Scientist: An exposed methionine stands out at this site on an anti-sigma factor antagonist from Desulfovibrionaceae. We start with a 69-residue helical minibinder.

Target: MDFAHRMEEGICIVSVSGRLDAATSGTFGTGMMQLIDDGVLKLALDLTTLEYVSSAGLREFLRAAKALKAKGGSMVCCSLKDYVKEIFDMSGFSTIIPVTASLEEGRNTLA

Starting binder: SNEDDDEEEIEIEKLFEIIIKLIQELRRAGGKERRRIRRKIKKERKKLQKLIRKFFSDDPDEKAKKKKQ

Backbone model:
């Protein structure tokens, strides 16, 4: 699991690669909460290279989403691979956190 | 952290785990087994949606978290 971030026009773009499982989700969650604590309000997750997400990973997404909402911010999940999108759709997670087909669409949703 | 949030997160994670395992079973299943697994996923998803709605609807109650400070 690789975690990177950058700021583009007031939006934090977070890229997550590989697998979000029980071994990696804690590190991901810490990184997300640090960004939010540092003042990020608009967060776009670029999930182009995310291959798998576990229940622990989904919990960390919710935790970050709630923390952002409490500060008047928001987040979006972008560019899901087919298997991860199936997990989001069939679990109903996509009804909770916005999901877009592309990063560009995600940025427009946050604008 | 708030104890209500911790309880909700734990239960939510358990339901995610159940649904993800069922999705994995679905990918391996055929015929009538797929229909049965889809029904189970639908039931667990309904429970999960209720819990997540509660988890996010606690925003009016976020002020209770500040009483610890």
């Amino acid at each position: 699991m690789d975690f990177a971030h950058r700021m583009e026009e007031g939006i934090c773009i977070v890229s997550v690669s590989g697998r979000l499982d029980a071994a990696t989700s804690g590190t991901f969650g810490t990184g997300m909460m640090q960004l939010i604590d540092d003042g990020v309000l608009k967060l776009a997750l670029d999930l182009t290279t995310l291959e798998y997400v576990s229940s622990a990973g989904l919990r960390e997404f919710l935790r970050a989403a709630k923390a952002l909402k409490a500060k008047g911010g928001s987040m979006v999940c972008c560019s899901l691979k087919d298997y991860v999108k199936e997990i989001f759709d069939m679990s109903g997670f996509s009804t909770i956190i916005p999901v877009t087909a592309s990063l560009e669409e995600g940025r427009n949703t946050l604008a | 952290s708030n104890e209500d949030d911790d309880e909700e997160e734990i239960e939510i994670e358990k339901l995610f785990e159940i649904i993800i395992k069922l999705i994995q079973e679905l990918r391996r299943a055929g015929g009538k087994e797929r229909r049965r697994i889809r029904r189970k996923i639908k039931k667990e998803r309904k429970k999960l949606q209720k819990l997540i709605r509660k988890f996010f609807s606690d925003d009016p109650d976020e002020k209770a978290k500040k009483k610890k400070q």

Colleague: That is the target's Met90. All structures and binding effects here are computed, with no binder made or measured. Mutations are always the binder's; residues with three-letter names are the target's unless we say otherwise.

Scientist: Take E9Q+I20M+D59N+K65I. Binder Glu9 pairs with Arg59 and Arg63, and binder Ile20 touches Ser54, Ser55 and Ile87. Would you agree this candidate binds better?

Colleague: I disagree; it is predicted to bind worse. Methionine keeps position 20's contacts, but both salt bridges go and position 59 leaves Lys69. Lost charge pairing may contribute.

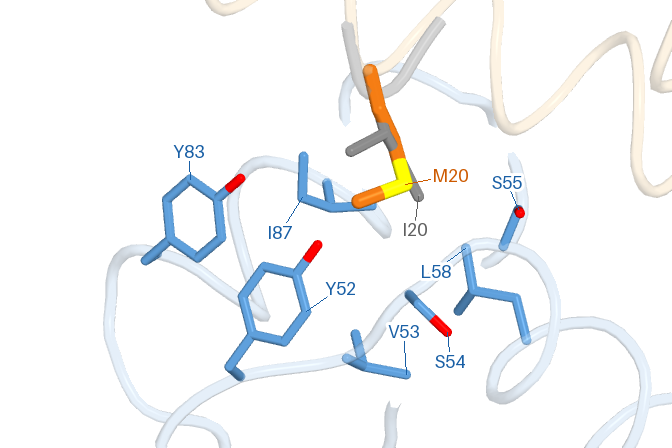
I20M near Ser54, Ser55 and Ile87, with the old side chain gray, the new orange and target residues blue. In every panel, a dashed line is a polar contact in that particular model; the text follows the consensus of the predictions, so the two can differ.

Scientist: In E13Q+E17G+F55Y+F56L, the old Glu13 of the binder pairs with Arg59, and both phenylalanines lie against Leu62 and Lys66. Stronger or weaker?

Colleague: Stronger, as modelled, so this becomes the working design. Glutamine hydrogen-bonds to Arg59, tyrosine keeps its predecessor's contacts, and leucine's backbone bonds to Lys69. Binder Gln49 also bonds to Thr95. These bonds may help, though no mutation can be credited alone.

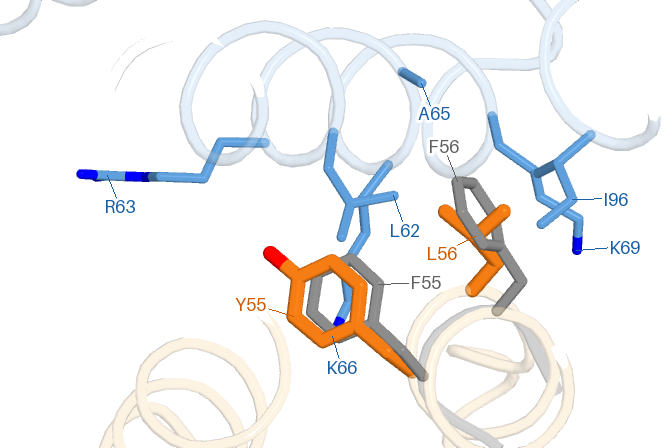
F55Y+F56L beside Leu62, Lys66 and Lys69.

Scientist: Evaluate E9F+I20F+R27N+Q49K. Besides revisiting positions 9 and 20, it replaces binder Arg27, which rests on Tyr83 and pairs with Glu86.

Colleague: A far worse binder, by prediction. Positions 9 and 27 lose their salt bridges, and 49 its hydrogen bond. Binder Phe20 reaches Leu58 while binder Ile23 leaves Glu86 and Ile87, suggesting that the ring displaces the helix.

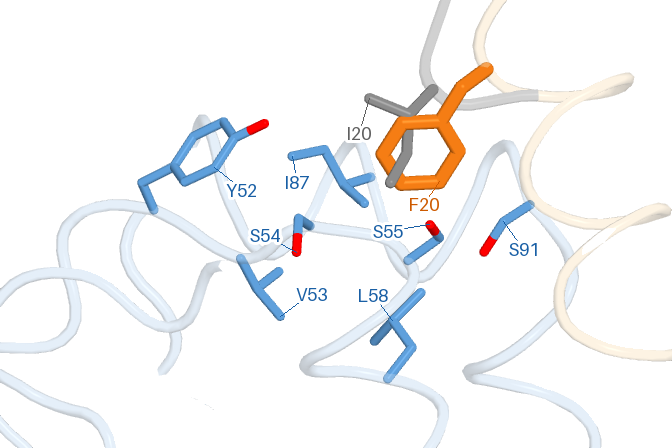
I20F among Ser54, Leu58 and Ile87.

Scientist: Q24D+Q49M+D58H replaces residues that bond to Tyr83, Thr95 and Lys66, respectively. Does it gain or lose affinity?

Colleague: It gains predicted affinity and becomes the working design. Aspartate keeps the Tyr83 hydrogen bond, and histidine holds Lys66 through its backbone instead of a salt bridge. Methionine trades the Thr95 bond for contact with Ile96, plausibly a better match for that nonpolar side chain, though its effect isn't isolated.

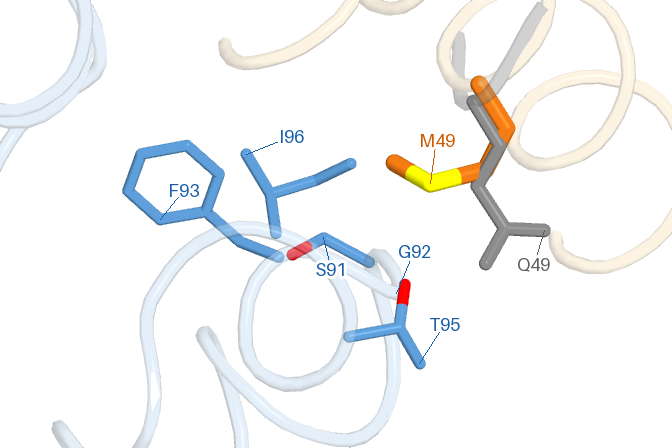
Q49M beside Gly92, Thr95 and Ile96.

Scientist: Does E7I+I10D+I12V hold on more tightly? Of the three, only binder Ile12 has a steady contact, with Leu62.

Colleague: Seemingly not; its modelled grip stays similar, so it isn't kept. Valine still reaches Leu62, and aspartate pairs with Arg59. Surface salt bridges compete with water, which may explain why this one adds little.

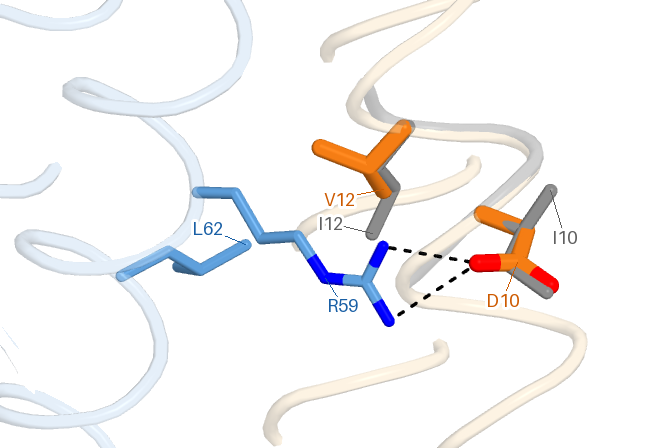
I10D+I12V near Arg59 and Leu62.

Scientist: Good or bad for binding: G17S+I19Y+Y55F+L56K? Binder Ile19 touches Ser91, while binder positions 55 and 56 cover Leu62 and Lys66.

Colleague: Very bad, in the prediction. The new tyrosine bonds to Met90's backbone, but binder positions 52, 55 and 56 all leave Leu62. Lysine probably suits neither that nonpolar patch nor the positive Lys66 and Lys69 beside it.

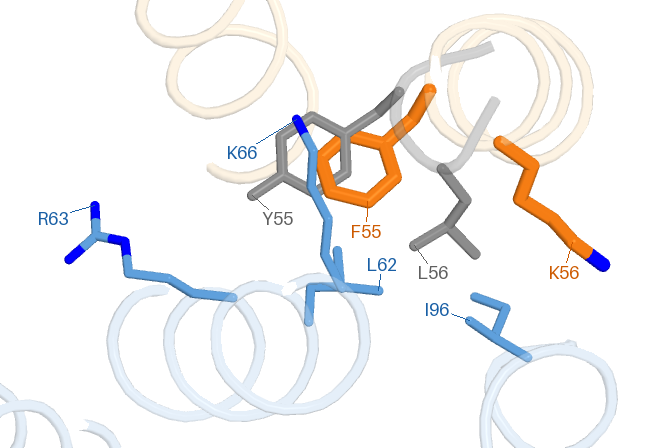
Y55F+L56K near Leu62, Lys66 and Ile96.

Scientist: Consider E3P+Q13E+F16A+R45K. Binder Phe16 touches Ser55, Leu58, Ser91 and Phe93, and binder Arg45 bonds to Met90's backbone. Suppose I claim it binds better.

Colleague: I disagree; it is computed to be about equal and isn't adopted. Alanine touches only Ser55, lysine loses the backbone bond, and glutamate regains the Arg59 salt bridge. Either that compensates, or the ring matters less than its contacts suggest.

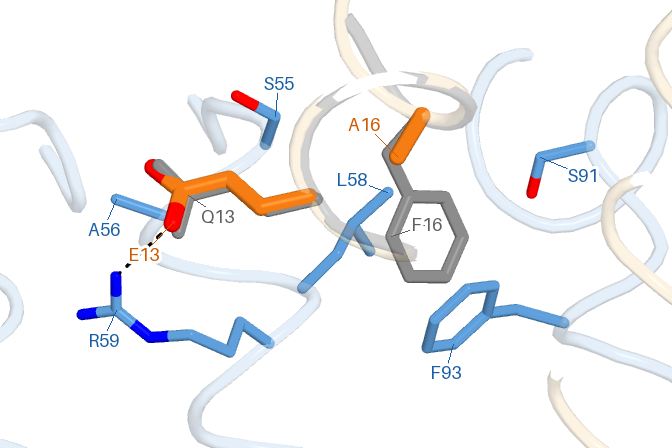
Q13E+F16A facing Ser55, Leu58, Arg59 and Phe93.

Scientist: E9Q+R27L+R45F+Y55G replaces partners of Arg59, Glu86, Met90 and Leu62, respectively. Stronger or weaker than the working design?

Colleague: Much weaker, by prediction. No reliable bound arrangement emerges, so I can't describe new contacts. Removing charges and packing along the whole interface may be too much at once.

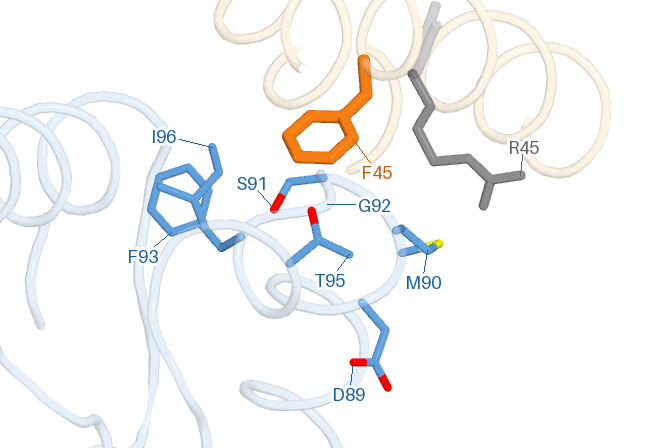
R45F with Met90, Ser91 and Gly92.

Scientist: Evaluate D5E+G17E+I20P+R27Y. Binder Asp5 pairs with Lys66, binder Ile20 touches Ser54 and Ile87, and binder Arg27 holds Glu86.

Colleague: A far worse predicted binder. The Lys66 pair survives, but proline loses Ser54 and tyrosine only grazes Glu86. Proline lacks the backbone hydrogen a helix needs, so distortion may compound the lost salt bridge.

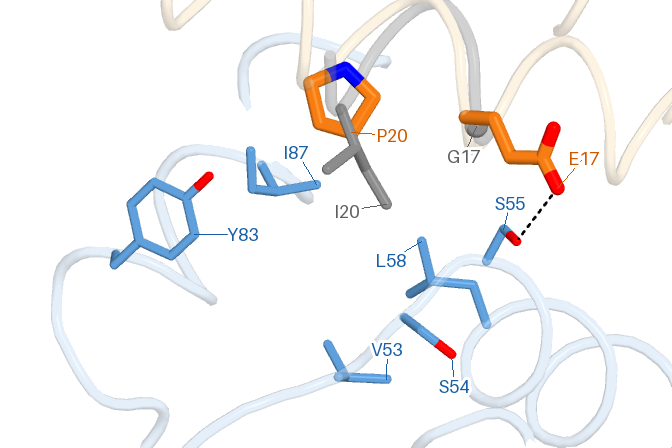
G17E+I20P near Ser54, Ser55 and Ile87.

Scientist: With F16H+I19Y+M49W, the first two original residues share Ser91, and the methionine lies on Gly92 and Ile96. Is affinity gained or lost?

Colleague: Predicted affinity falls sharply. Histidine leaves Ser91, tryptophan only brushes Thr95 and Ile96, and although tyrosine bonds to Met90's backbone, binder Leu26 loses Met90. The bulkier rings may prevent close seating.

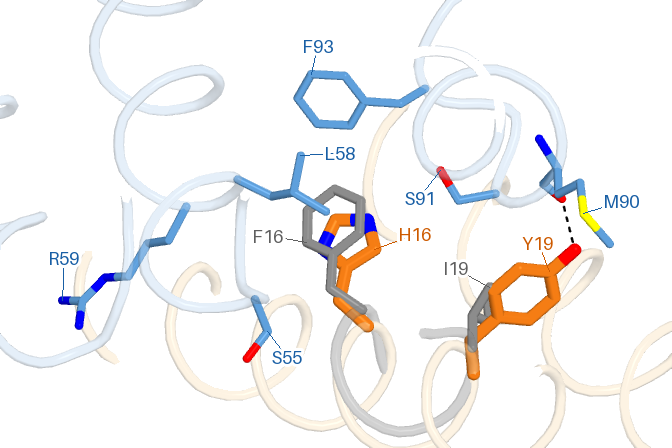
F16H+I19Y around Leu58, Met90, Ser91 and Phe93.

Scientist: E9D+I20V+L26A+R38K shortens side chains touching the two arginines, Ser54, Ile87 and Met90. Does it hold more tightly?

Colleague: Seemingly not; its computed grip loosens. Aspartate keeps only Arg59, valine keeps only Ile87, and alanine loses Met90, though lysine now lies against it. Reduced reach is a plausible cause.

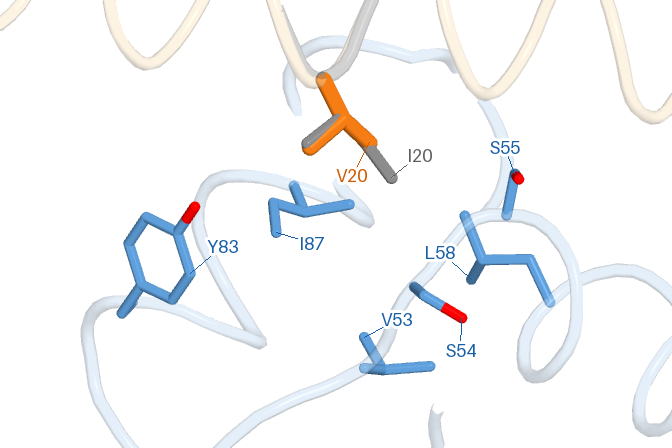
I20V beside Ser54 and Ile87.

Scientist: D5A+E9Y+F16Y+R27T changes the ring touching Phe93 and the charges paired with Lys66, both arginines and Glu86. Good or bad?

Colleague: Very bad, as modelled. All those salt bridges vanish. Binder Tyr9 bonds to Ser55's backbone, and binder Tyr16 shifts from Ser91 and Phe93 toward Ser54 and Ile87. Losing charge pairs at both ends probably unsettles the first helix.

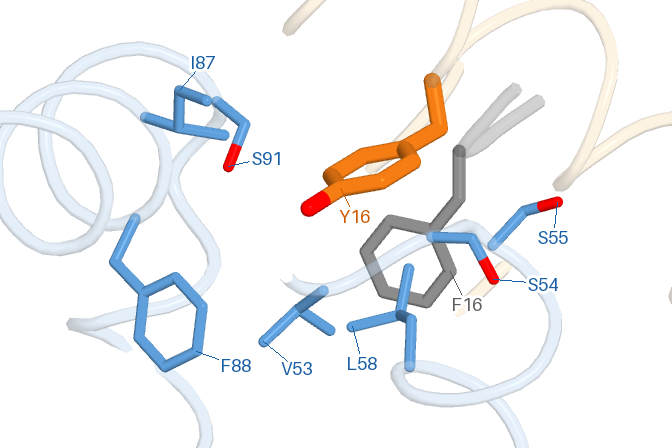
F16Y among Ser54, Ser55, Leu58 and Ile87.

Scientist: In I23M+R38N+I52K+L56A, binder Ile23 originally touches Glu86, Ile87 and Met90, and binder Ile52 touches Leu62, Phe93 and Ile96. It binds better: agree or disagree?

Colleague: Disagree; it is expected to bind far worse. Methionine keeps position 23's contacts, but lysine retains only Ile96 and alanine leaves Leu62 and Lys66. Putting charge on this hydrophobic patch while uncovering it is probably costly.

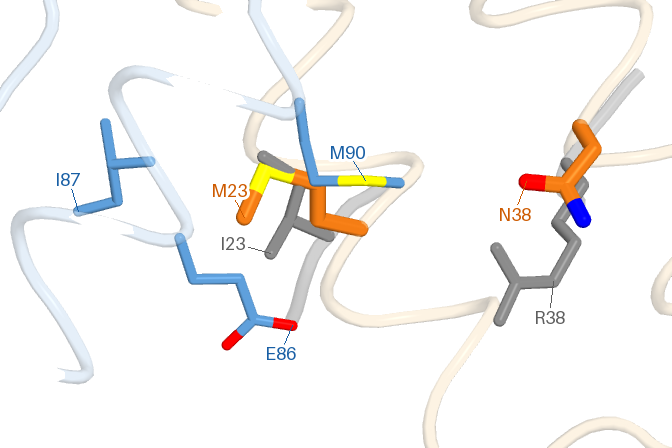
I23M+R38N near Glu86, Ile87 and Met90.

Scientist: Is E9Y+I10V+L26Y+R38Y stronger or weaker? It replaces the glutamate bridging both arginines and two residues beside Met90.

Colleague: Neither; it is predicted about on par, so the working design stays. Binder Tyr9 lies against both arginines and hydrogen-bonds to Arg59 and Glu60, while the other tyrosines touch Met90. Position 9's salt bridges therefore seem replaceable when other contacts compensate.

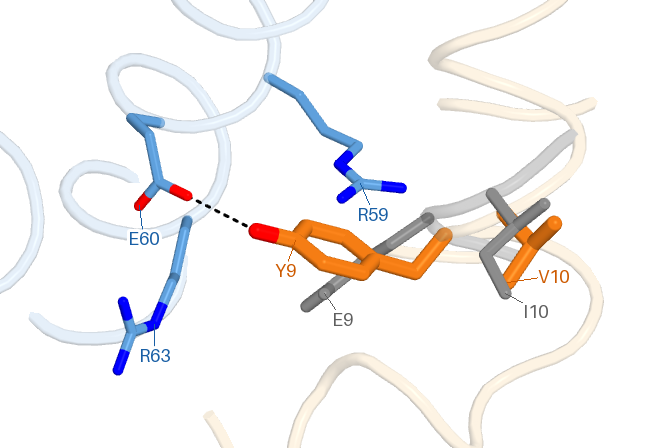
E9Y+I10V beside Arg59, Glu60 and Arg63.

Scientist: Evaluate E9Q+I23K+R45Q. Along with that glutamate, it changes the isoleucine on Ile87 and Met90 and the arginine along Ser91 and Gly92.

Colleague: A far worse binder, as computed. Lysine pairs with Glu86, but position 9's salt bridges go, position 45 leaves Ser91 and Gly92, and binder Asp24 and Arg27 both lose Tyr83. One new pair apparently cannot offset those losses and a charge beside nonpolar side chains.

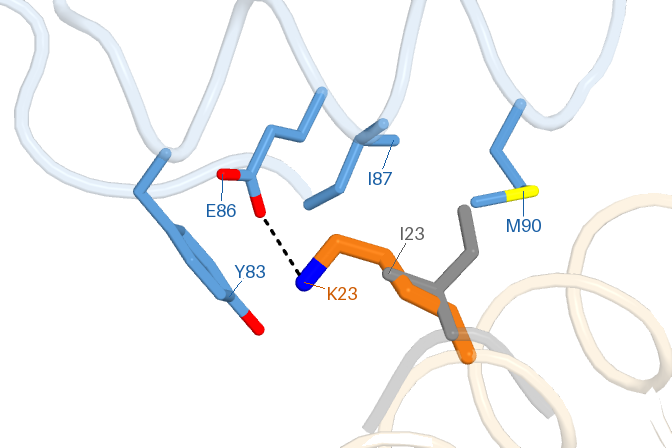
I23K among Tyr83, Glu86, Ile87 and Met90.

Scientist: Does I10D+F16A+K42E gain or lose affinity? Only the phenylalanine has steady contacts, including Leu58 and Phe93.

Colleague: Neither; predicted affinity is conserved, and the candidate isn't kept. Alanine retains only Ser55, while aspartate pairs with Arg59. The ring again looks dispensable, but both alanine candidates add an Arg59 salt bridge that could mask a cost.

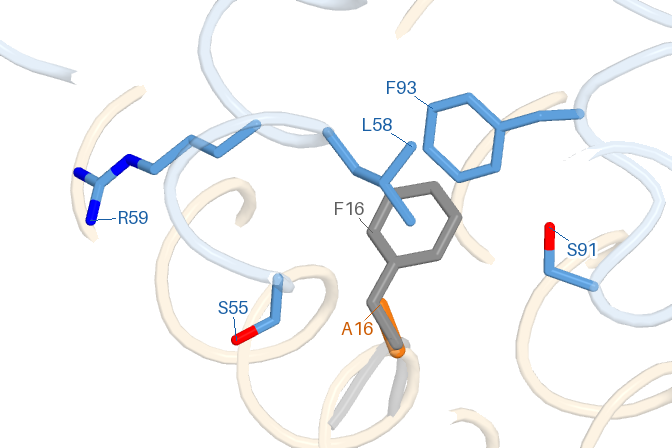
F16A facing Ser55, Leu58, Ser91 and Phe93.

Scientist: Does E9K+L48F+Y55M grip more tightly? Binder Glu9 holds both arginines, binder Leu48 grazes Ser91, and binder Tyr55 covers Leu62 and Lys66.

Colleague: Seemingly not; the modelled grip loosens greatly. Phenylalanine reaches Phe93, but methionine loses Lys66, and the salt bridges from positions 5 and 9 disappear. Repulsion between the new lysine and the arginines likely contributes.

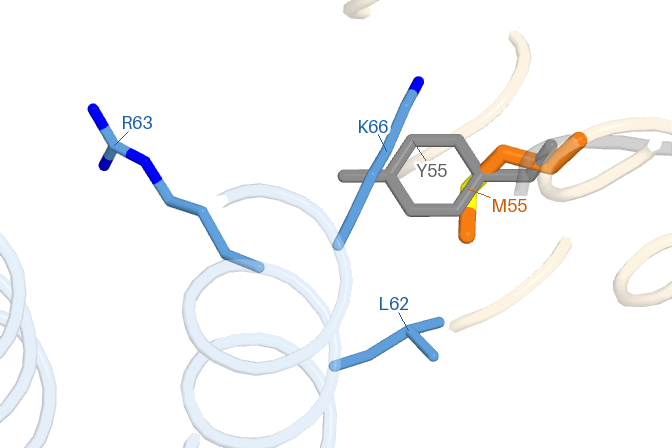
Y55M beside Leu62, Arg63 and Lys66.

Scientist: Which design comes out best overall?

Colleague: The one carrying E13Q+E17G+F55Y+F56L and Q24D+Q49M+D58H. It is predicted to bind better than the start, with a confidently modelled interface.

Final binder: SNEDDDEEEIEIQKLFGIIIKLIDELRRAGGKERRRIRRKIKKERKKLMKLIRKYLSHDPDEKAKKKKQ

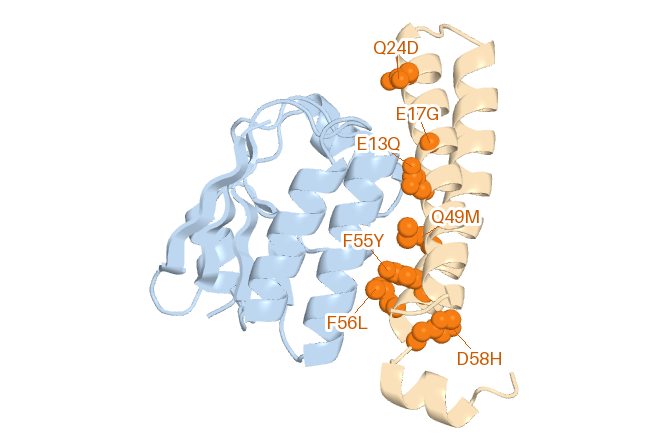
The final complex, with the target pale blue, the binder pale orange and side chains that differ from the start as orange spheres.

Scientist: So what does this target want from a binder?

Colleague: Mutations come in groups, so individual preferences are inferences. On the binder's second helix, the predictions favor largely nonpolar side chains, Met49, Ile52, Tyr55 and Leu56, over the target's Leu62, Phe93 and Ile96 patch. On its first helix, they favor isoleucines at 20 and 23 against the Ile87 and Met90 surface, and arginine at 27 against Tyr83 and Glu86. Every candidate changing one of those three fares worse.

They also favor acidic residues at binder positions 5 and 9, facing Lys66, Arg59 and Arg63, though tyrosine at 9 is tolerated in one setting. Position 16 accepts phenylalanine or, alongside an added Arg59 salt bridge, alanine. They disfavor candidates with lysine at 9, 23, 52 or 56, tyrosine at 19, or proline within the contacting stretch of the first helix.